# Side-chain swaps in a nanobody against the glycerol operon regulatory protein

The target was the glycerol operon regulatory protein from Bacillales: MEGTEHQQVNSTVERALILLELVSEKGEGVALAELVKEVGLPKTTIYRLLETLKSRNYVQFDPSTDKYSIGLKTLEIGVFGLHKMQIVEVASRHLRELSEITGETSFFAAYHSGETVYLYKIEGSRSISIRAELGMRRPVHCTAVGKAILSTYSREEVNRIIQEKGMARYTPNTIVDLEQLHEELRNIRKAGYAMDREEIEAGLTCYAVPIYNYTGRSVGTISLGGPASRMVENKNELTRELMEAGLRISRRLGFVPRIGSKL

The starting binder was a nanobody of 121 residues: EVQLLESGGGEVQPGGSLRLSCAASGFTLSRYIMHWYRQAPGKQREWVSTIQTDGKIYYASSVKGRFTISRDNAKNTLYLQMSSLRAEDTAVYYCAKDRKYRGGYYSTDYWGQGTLVTVKP

A model of the two together, with the target as the first chain:
Amino acid sequence: MEGTEHQQVNSTVERALILLELVSEKGEGVALAELVKEVGLPKTTIYRLLETLKSRNYVQFDPSTDKYSIGLKTLEIGVFGLHKMQIVEVASRHLRELSEITGETSFFAAYHSGETVYLYKIEGSRSISIRAELGMRRPVHCTAVGKAILSTYSREEVNRIIQEKGMARYTPNTIVDLEQLHEELRNIRKAGYAMDREEIEAGLTCYAVPIYNYTGRSVGTISLGGPASRMVENKNELTRELMEAGLRISRRLGFVPRIGSKL
Amino acid sequence: EVQLLESGGGEVQPGGSLRLSCAASGFTLSRYIMHWYRQAPGKQREWVSTIQTDGKIYYASSVKGRFTISRDNAKNTLYLQMSSLRAEDTAVYYCAKDRKYRGGYYSTDYWGQGTLVTVKP
Repeated sequence: MEGTEHQQVNSTVERALILLELVSEKGEGVALAELVKEVGLPKTTIYRLLETLKSRNYVQFDPSTDKYSIGLKTLEIGVFGLHKMQIVEVASRHLRELSEITGETSFFAAYHSGETVYLYKIEGSRSISIRAELGMRRPVHCTAVGKAILSTYSREEVNRIIQEKGMARYTPNTIVDLEQLHEELRNIRKAGYAMDREEIEAGLTCYAVPIYNYTGRSVGTISLGGPASRMVENKNELTRELMEAGLRISRRLGFVPRIGSKL
Repeated sequence: EVQLLESGGGEVQPGGSLRLSCAASGFTLSRYIMHWYRQAPGKQREWVSTIQTDGKIYYASSVKGRFTISRDNAKNTLYLQMSSLRAEDTAVYYCAKDRKYRGGYYSTDYWGQGTLVTVKP
């Protein structure tokens, strides 16, 4: 009998990648003993994997502290990846302008494997702001960025994603009914922006719009996020500025709105 | 290695009770948002209940008042106590784990294999 299974392609590669991720999460560095405790593999196995990662500069070791930390190879690969992402290069100026005008934190996020991932961030100027970090993954049914992306998909595609990723309640405001989600997505398509109405976290409200390229397909989103009371109070200005920025970015990527588009 | 093993399913008469268990290994259950879902034959998987790391609990309207989610941190086990069972509760029940909660990492990243609950007429 088969149930839900997680495929493991190559355990040695997976273990090395997990170690790399753990080392990256520890900031100033992490001792071998701590990694052994967290991973639950033999010390000699972890040491050998770390030495392999070190030999290729994915991690580095400081003999004065006996700690491992992220090596420069990870930055090199990451910079190559970002350099190839035309949308990030195009979006960054517009996001900066958006944050300057609104005072709120702005993001670019991509959709990957049923989740949204924040890839670029411009901090707003206000002292009370959203706490979201690059690389964070968020459910698609209860975030503005996720709902904005889902609004560009067919009903069948949305149903498949929700079947795989779930539709759990995180707050009293989370949409947990599939038909209600489809109604929300229809409203998003009509309005031109998505709103997170404290649906993933109490006190948090975000607005998001999809970004399109020359094919007319969505390639990501931009968003504004902050404390719910301030975001709701300034909704008209924030959504207007966000939609204008989104249209400018999409046009820079070759998007041509269809006849009758308001944006 | 993350594992979620559900148990406690079976056949029961309408109005009856069952207690489902989900034994977790490879992670500390209390550090993650945990869920119960169910899937009746031919239907979409539906959310049933959630327990958050701070102990906040939510239920689907269809089960509120009849089902109780709980956890035993010493045993690293999630529970679903089901009472007043109805034919509509017949489904495979799954426990599910979200990604790491701290730092705002939310999304379900692991599902158990499921346990069958059948409510007979």

Nothing was assayed, so all structures and effects on binding here are computed predictions. Residues are numbered sequentially along each chain, not by an antibody scheme.

The site centered on target residues N159 to L178, which include a loop carrying Y170. The binder's framework lay along this stretch, while residues from all three of its complementarity-determining regions (CDRs) gathered around Y170. CDR3 also reached a neighboring target patch containing E115, R137 and P139.

Each candidate carried one swap and was compared with the parent sequence, meaning the best design up to that point.

## H35I

The first candidate modeled was H35I, in CDR1, and it appeared to impair binding severely. The binder's histidine had rested against target A168 and Y170, whereas with isoleucine the complex could not be placed reliably. A flat, polar ring may fit against this loop in a way that a branched hydrocarbon cannot. H35 stayed.

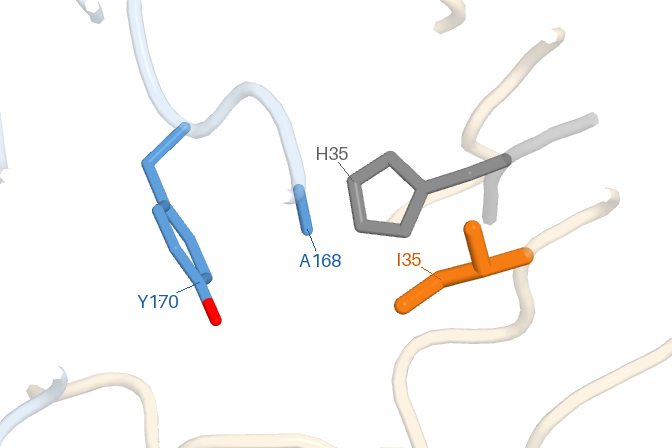
H35I is shown with target A168 and Y170, with the old side chain gray, the new one orange and target residues blue. In every panel, a dashed line is a polar contact in that particular model; the text follows the consensus of the predictions, so the two can differ.

## Y106N

Y106N, in CDR3, was predicted to improve binding. The tyrosine had only grazed target R137, R138, P139 and Y170, and asparagine kept light contact with the last two. No new bond explained the gain, though a bulky ring that contributed little may have been awkward to accommodate. This candidate became the parent sequence.

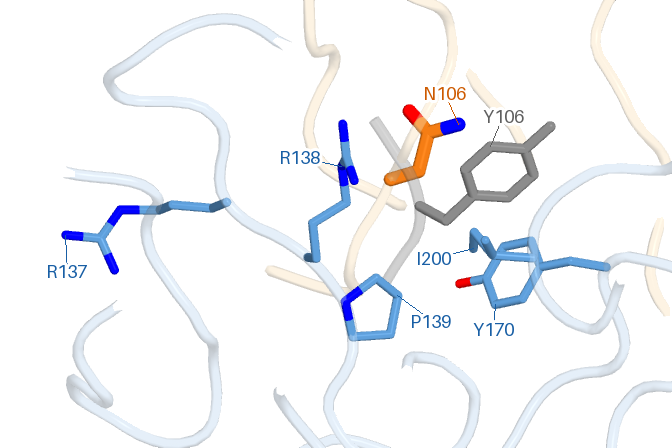
Y106N is shown with target R137, R138, P139, Y170 and I200.

## F27R

Following F27R in CDR1, the target was predicted to be bound less well than by the parent sequence. Phenylalanine had brushed target E38 and V39, outside the main site, and arginine found no lasting partner. The binder also shifted, losing the hydrogen bond from its Q39 to target Q163 and the salt bridge from its R99 to target E115. F27, which was kept, may help shape CDR1 and thereby position the binder.

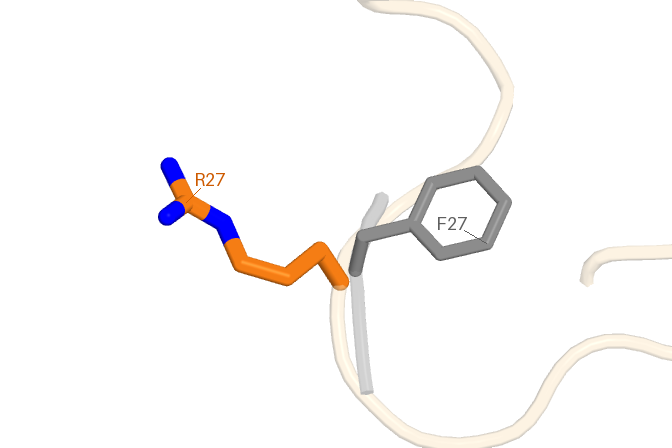
F27R is shown with the old binder laid onto the new pose and no target residue close enough to draw.

## I33V

With I33V applied in CDR1, predicted binding was greatly reduced. Isoleucine had pressed against target Y170, and the valine candidate had no dependable binding geometry. Valine is just one carbon smaller, which suggests that the full reach of isoleucine mattered against this ring. I33 was retained.

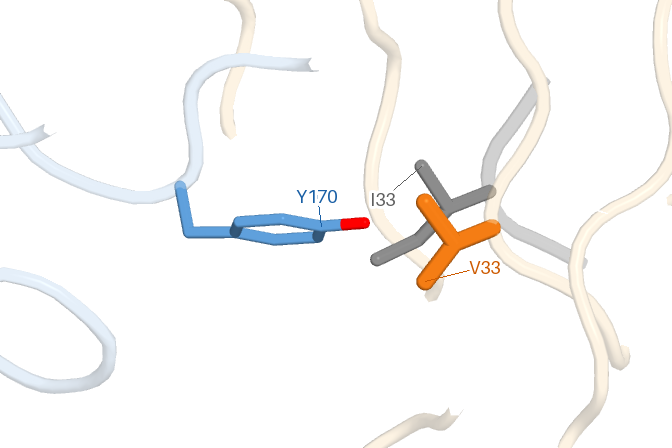
I33V is shown beside target Y170.

## S107E

The S107E candidate, altered in CDR3, was computed to be a far worse binder than the parent sequence. Serine had sat against target E115 and hydrogen-bonded to it, but with glutamate no trustworthy arrangement emerged. A longer side chain could crowd this spot, and its negative charge could repel E115. The swap was dropped.

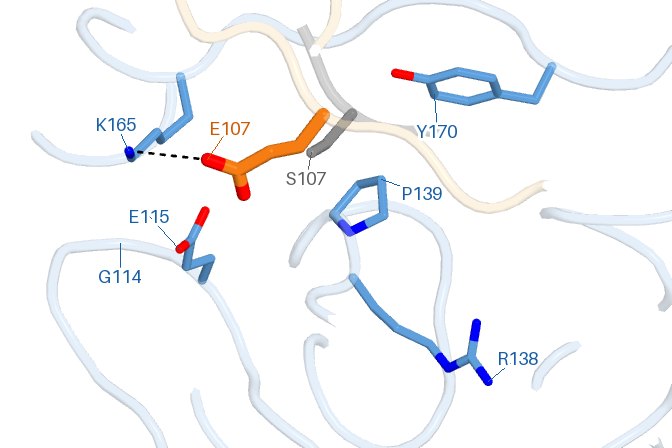
S107E is shown with target G114, E115, R138, P139, K165 and Y170.

## F27E

Modeled here was F27E, and it appeared to weaken binding. Of phenylalanine's faint contacts with target E38 and V39, glutamate kept only the first, and binder Q44 lost its hydrogen bond to the backbone of target N159. Since both charges fared worse at this CDR1 position, loss of the hydrophobic ring was a likelier cause than the sign of the charge. F27 stayed.

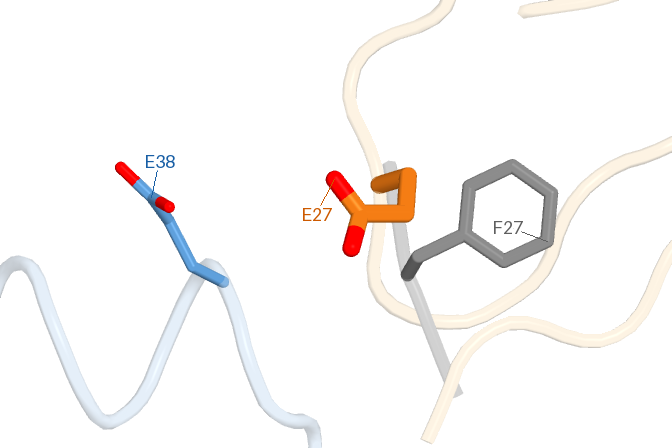
F27E is shown near target E38.

## S107P

S107P was predicted to impair binding. Serine's hydrogen bond and close fit with target E115 gave way to a glancing contact. Proline also restricts the backbone and lacks an amide hydrogen, either of which may have suited this part of CDR3 poorly. The parent sequence was unchanged.

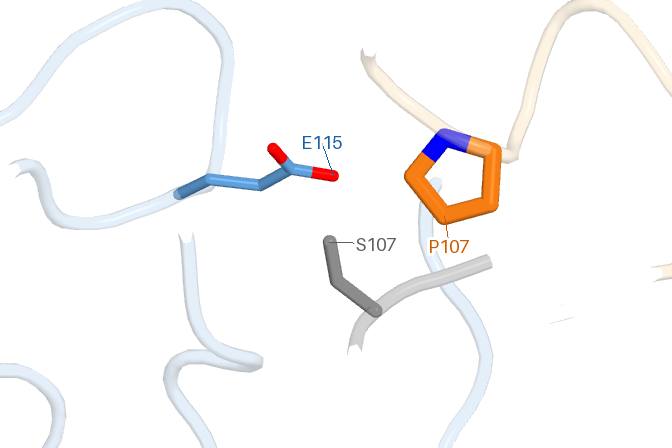
S107P is shown with target E115, the old binder laid onto the new pose.

## S107G

Following S107G, the target was expected to be bound better than by the parent sequence. Glycine also gave up the hydrogen bond to target E115, and instead lightly met P139 and Y170, so that bond was evidently dispensable. Taken with the glutamate and proline results, this suggested that small size and backbone freedom mattered more. S107G was carried forward with Y106N.

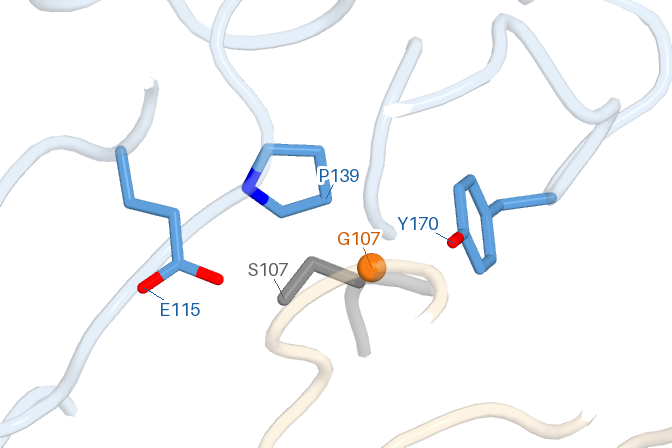
S107G is shown with target E115, P139 and Y170.

## N106D

With N106D applied, modeled binding fell sharply. In the current parent sequence, binder N106 lay against target R137, whereas aspartate held no persistent contact. An acid might have been expected to pair with that arginine, but no such pair formed. As the two side chains are nearly the same shape, the added charge or the lost hydrogen-bond donor was probably responsible. N106 was kept.

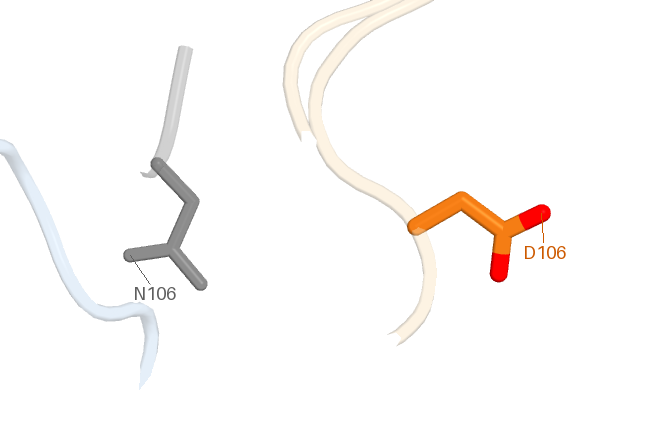
N106D is shown with the old binder laid onto the new pose and no target residue within drawing distance.

## D98N

The D98N candidate, changed in CDR3, was a worse predicted binder than the parent sequence. Aspartate had both hydrogen-bonded to target Y170 and nestled against it, and asparagine preserved only the bond. A new contact between binder Y101 and target M136 did not compensate. The carboxylate may have held the tyrosine more snugly than the neutral amide could. D98 remained.

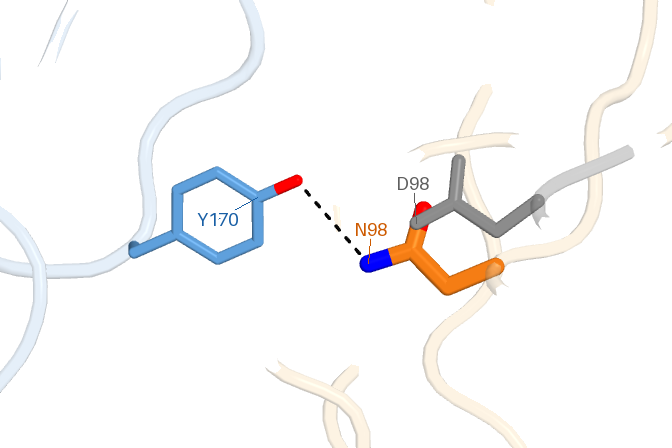
D98N is shown beside target Y170.

## R102D

The swap modeled in this candidate was R102D, in CDR3, which appeared to impair binding. Neither residue touched the target consistently, so direct contacts did not explain the result. Reversing the charge might have altered the loop's shape or its longer-range attraction to the target. R102 was retained.

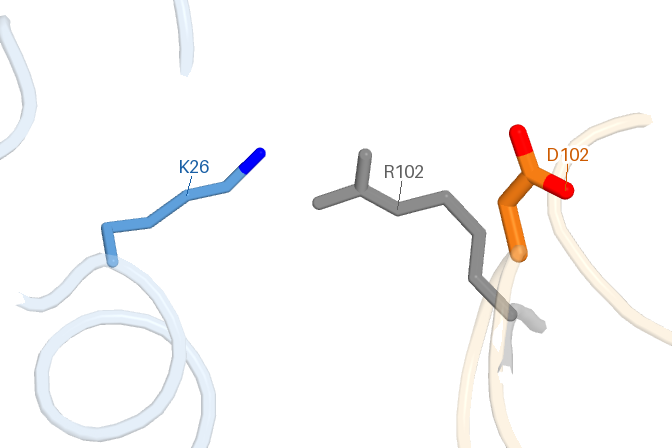
R102D is shown with target K26.

## G107R

G107R was computed to impair binding by a wide margin. Glycine had skimmed target P139 and Y170, and with arginine the binder's placement became uncertain. Long side chains of both charges had now fared very poorly at position 107, pointing to a shortage of room. G107 stayed.

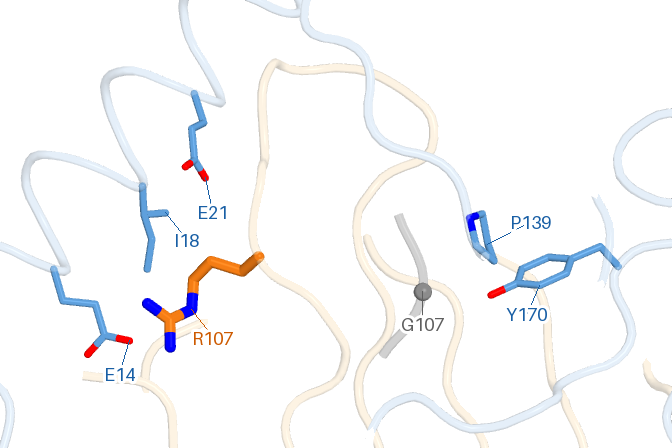
G107R is shown laid onto the earlier design's pose, with target E14, I18, E21, P139 and Y170.

## D98F

Following D98F, the target was predicted to be bound far less well than by the parent sequence. Aspartate had offered target Y170 a hydrogen bond and close contact, while phenylalanine yielded no reliable complex. Its ring is larger and cannot make that bond, which could explain why it cost more than asparagine did. The swap was discarded.

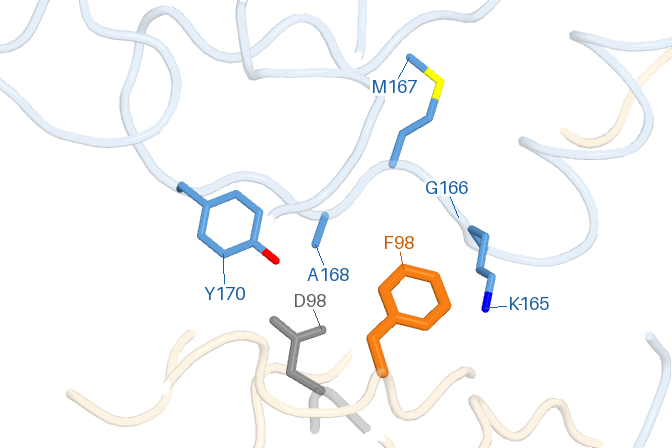
D98F is shown with target K165, G166, M167, A168 and Y170.

## Y105G

With Y105G applied in CDR3, predicted binding was enhanced. Tyrosine had made only marginal contact with target R137, and glycine lightly touched R138, P139, Y170 and I200. Elsewhere, binder H35 gained close contact with target Y170, as did binder Y101 with target M136. Removing the ring may have let CDR3 settle so that other residues fitted better. The swap was kept.

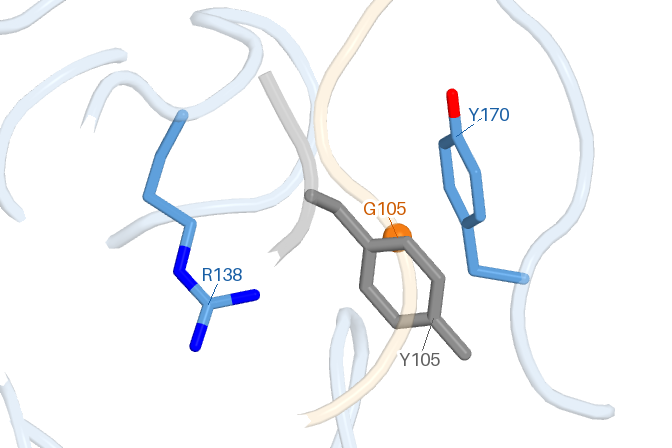
Y105G is shown with target R138 and Y170, the old binder laid onto the new pose.

## Y105G, Y106N and S107G together

The best design of the series combined these three swaps and was predicted to bind far better than the start, with a confidently modeled interface.

Its sequence was: EVQLLESGGGEVQPGGSLRLSCAASGFTLSRYIMHWYRQAPGKQREWVSTIQTDGKIYYASSVKGRFTISRDNAKNTLYLQMSSLRAEDTAVYYCAKDRKYRGGGNGTDYWGQGTLVTVKP

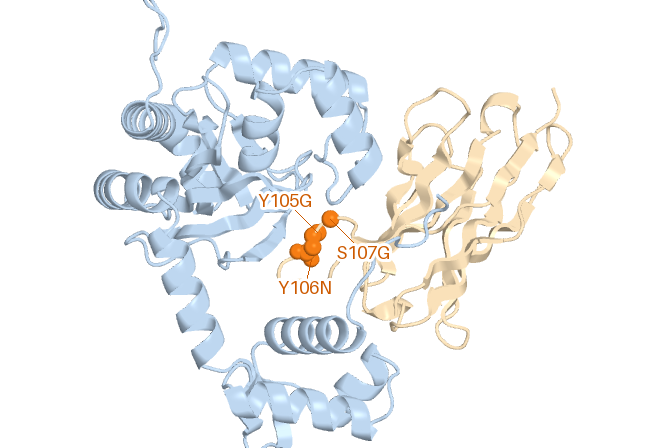
The whole final complex is shown with the target pale blue, the binder pale orange, and Y105G, Y106N and S107G as orange spheres.

## What this target wants from a binder

The predictions favored a close fit around target Y170, made by isoleucine at binder position 33, histidine at 35 and a hydrogen-bonding aspartate at 98. Even the conservative swaps I33V and D98N were costly. In the final model, binder Q52, Y58 and the backbone of G107 also engaged this tyrosine.

The framework supplied much of the remaining interface, although no swap tested it. The binder's aromatic Y37, W47 and W111 covered the target loop around G166 to R169, while Q39, Q44 and the R45 backbone hydrogen-bonded to the helix bearing N159 and Q163.

In CDR3, the predictions favored glycine at 105 and 107, with neutral asparagine between them. In that setting, binder R99 and R102 formed salt bridges with target E115 and E133, respectively, and binder Y101 leaned on target M136 and R137. The changes the predictions disfavored were long charged side chains or proline at 107, aspartate at 102 or 106, a bulky ring at 98, and either charge in place of F27.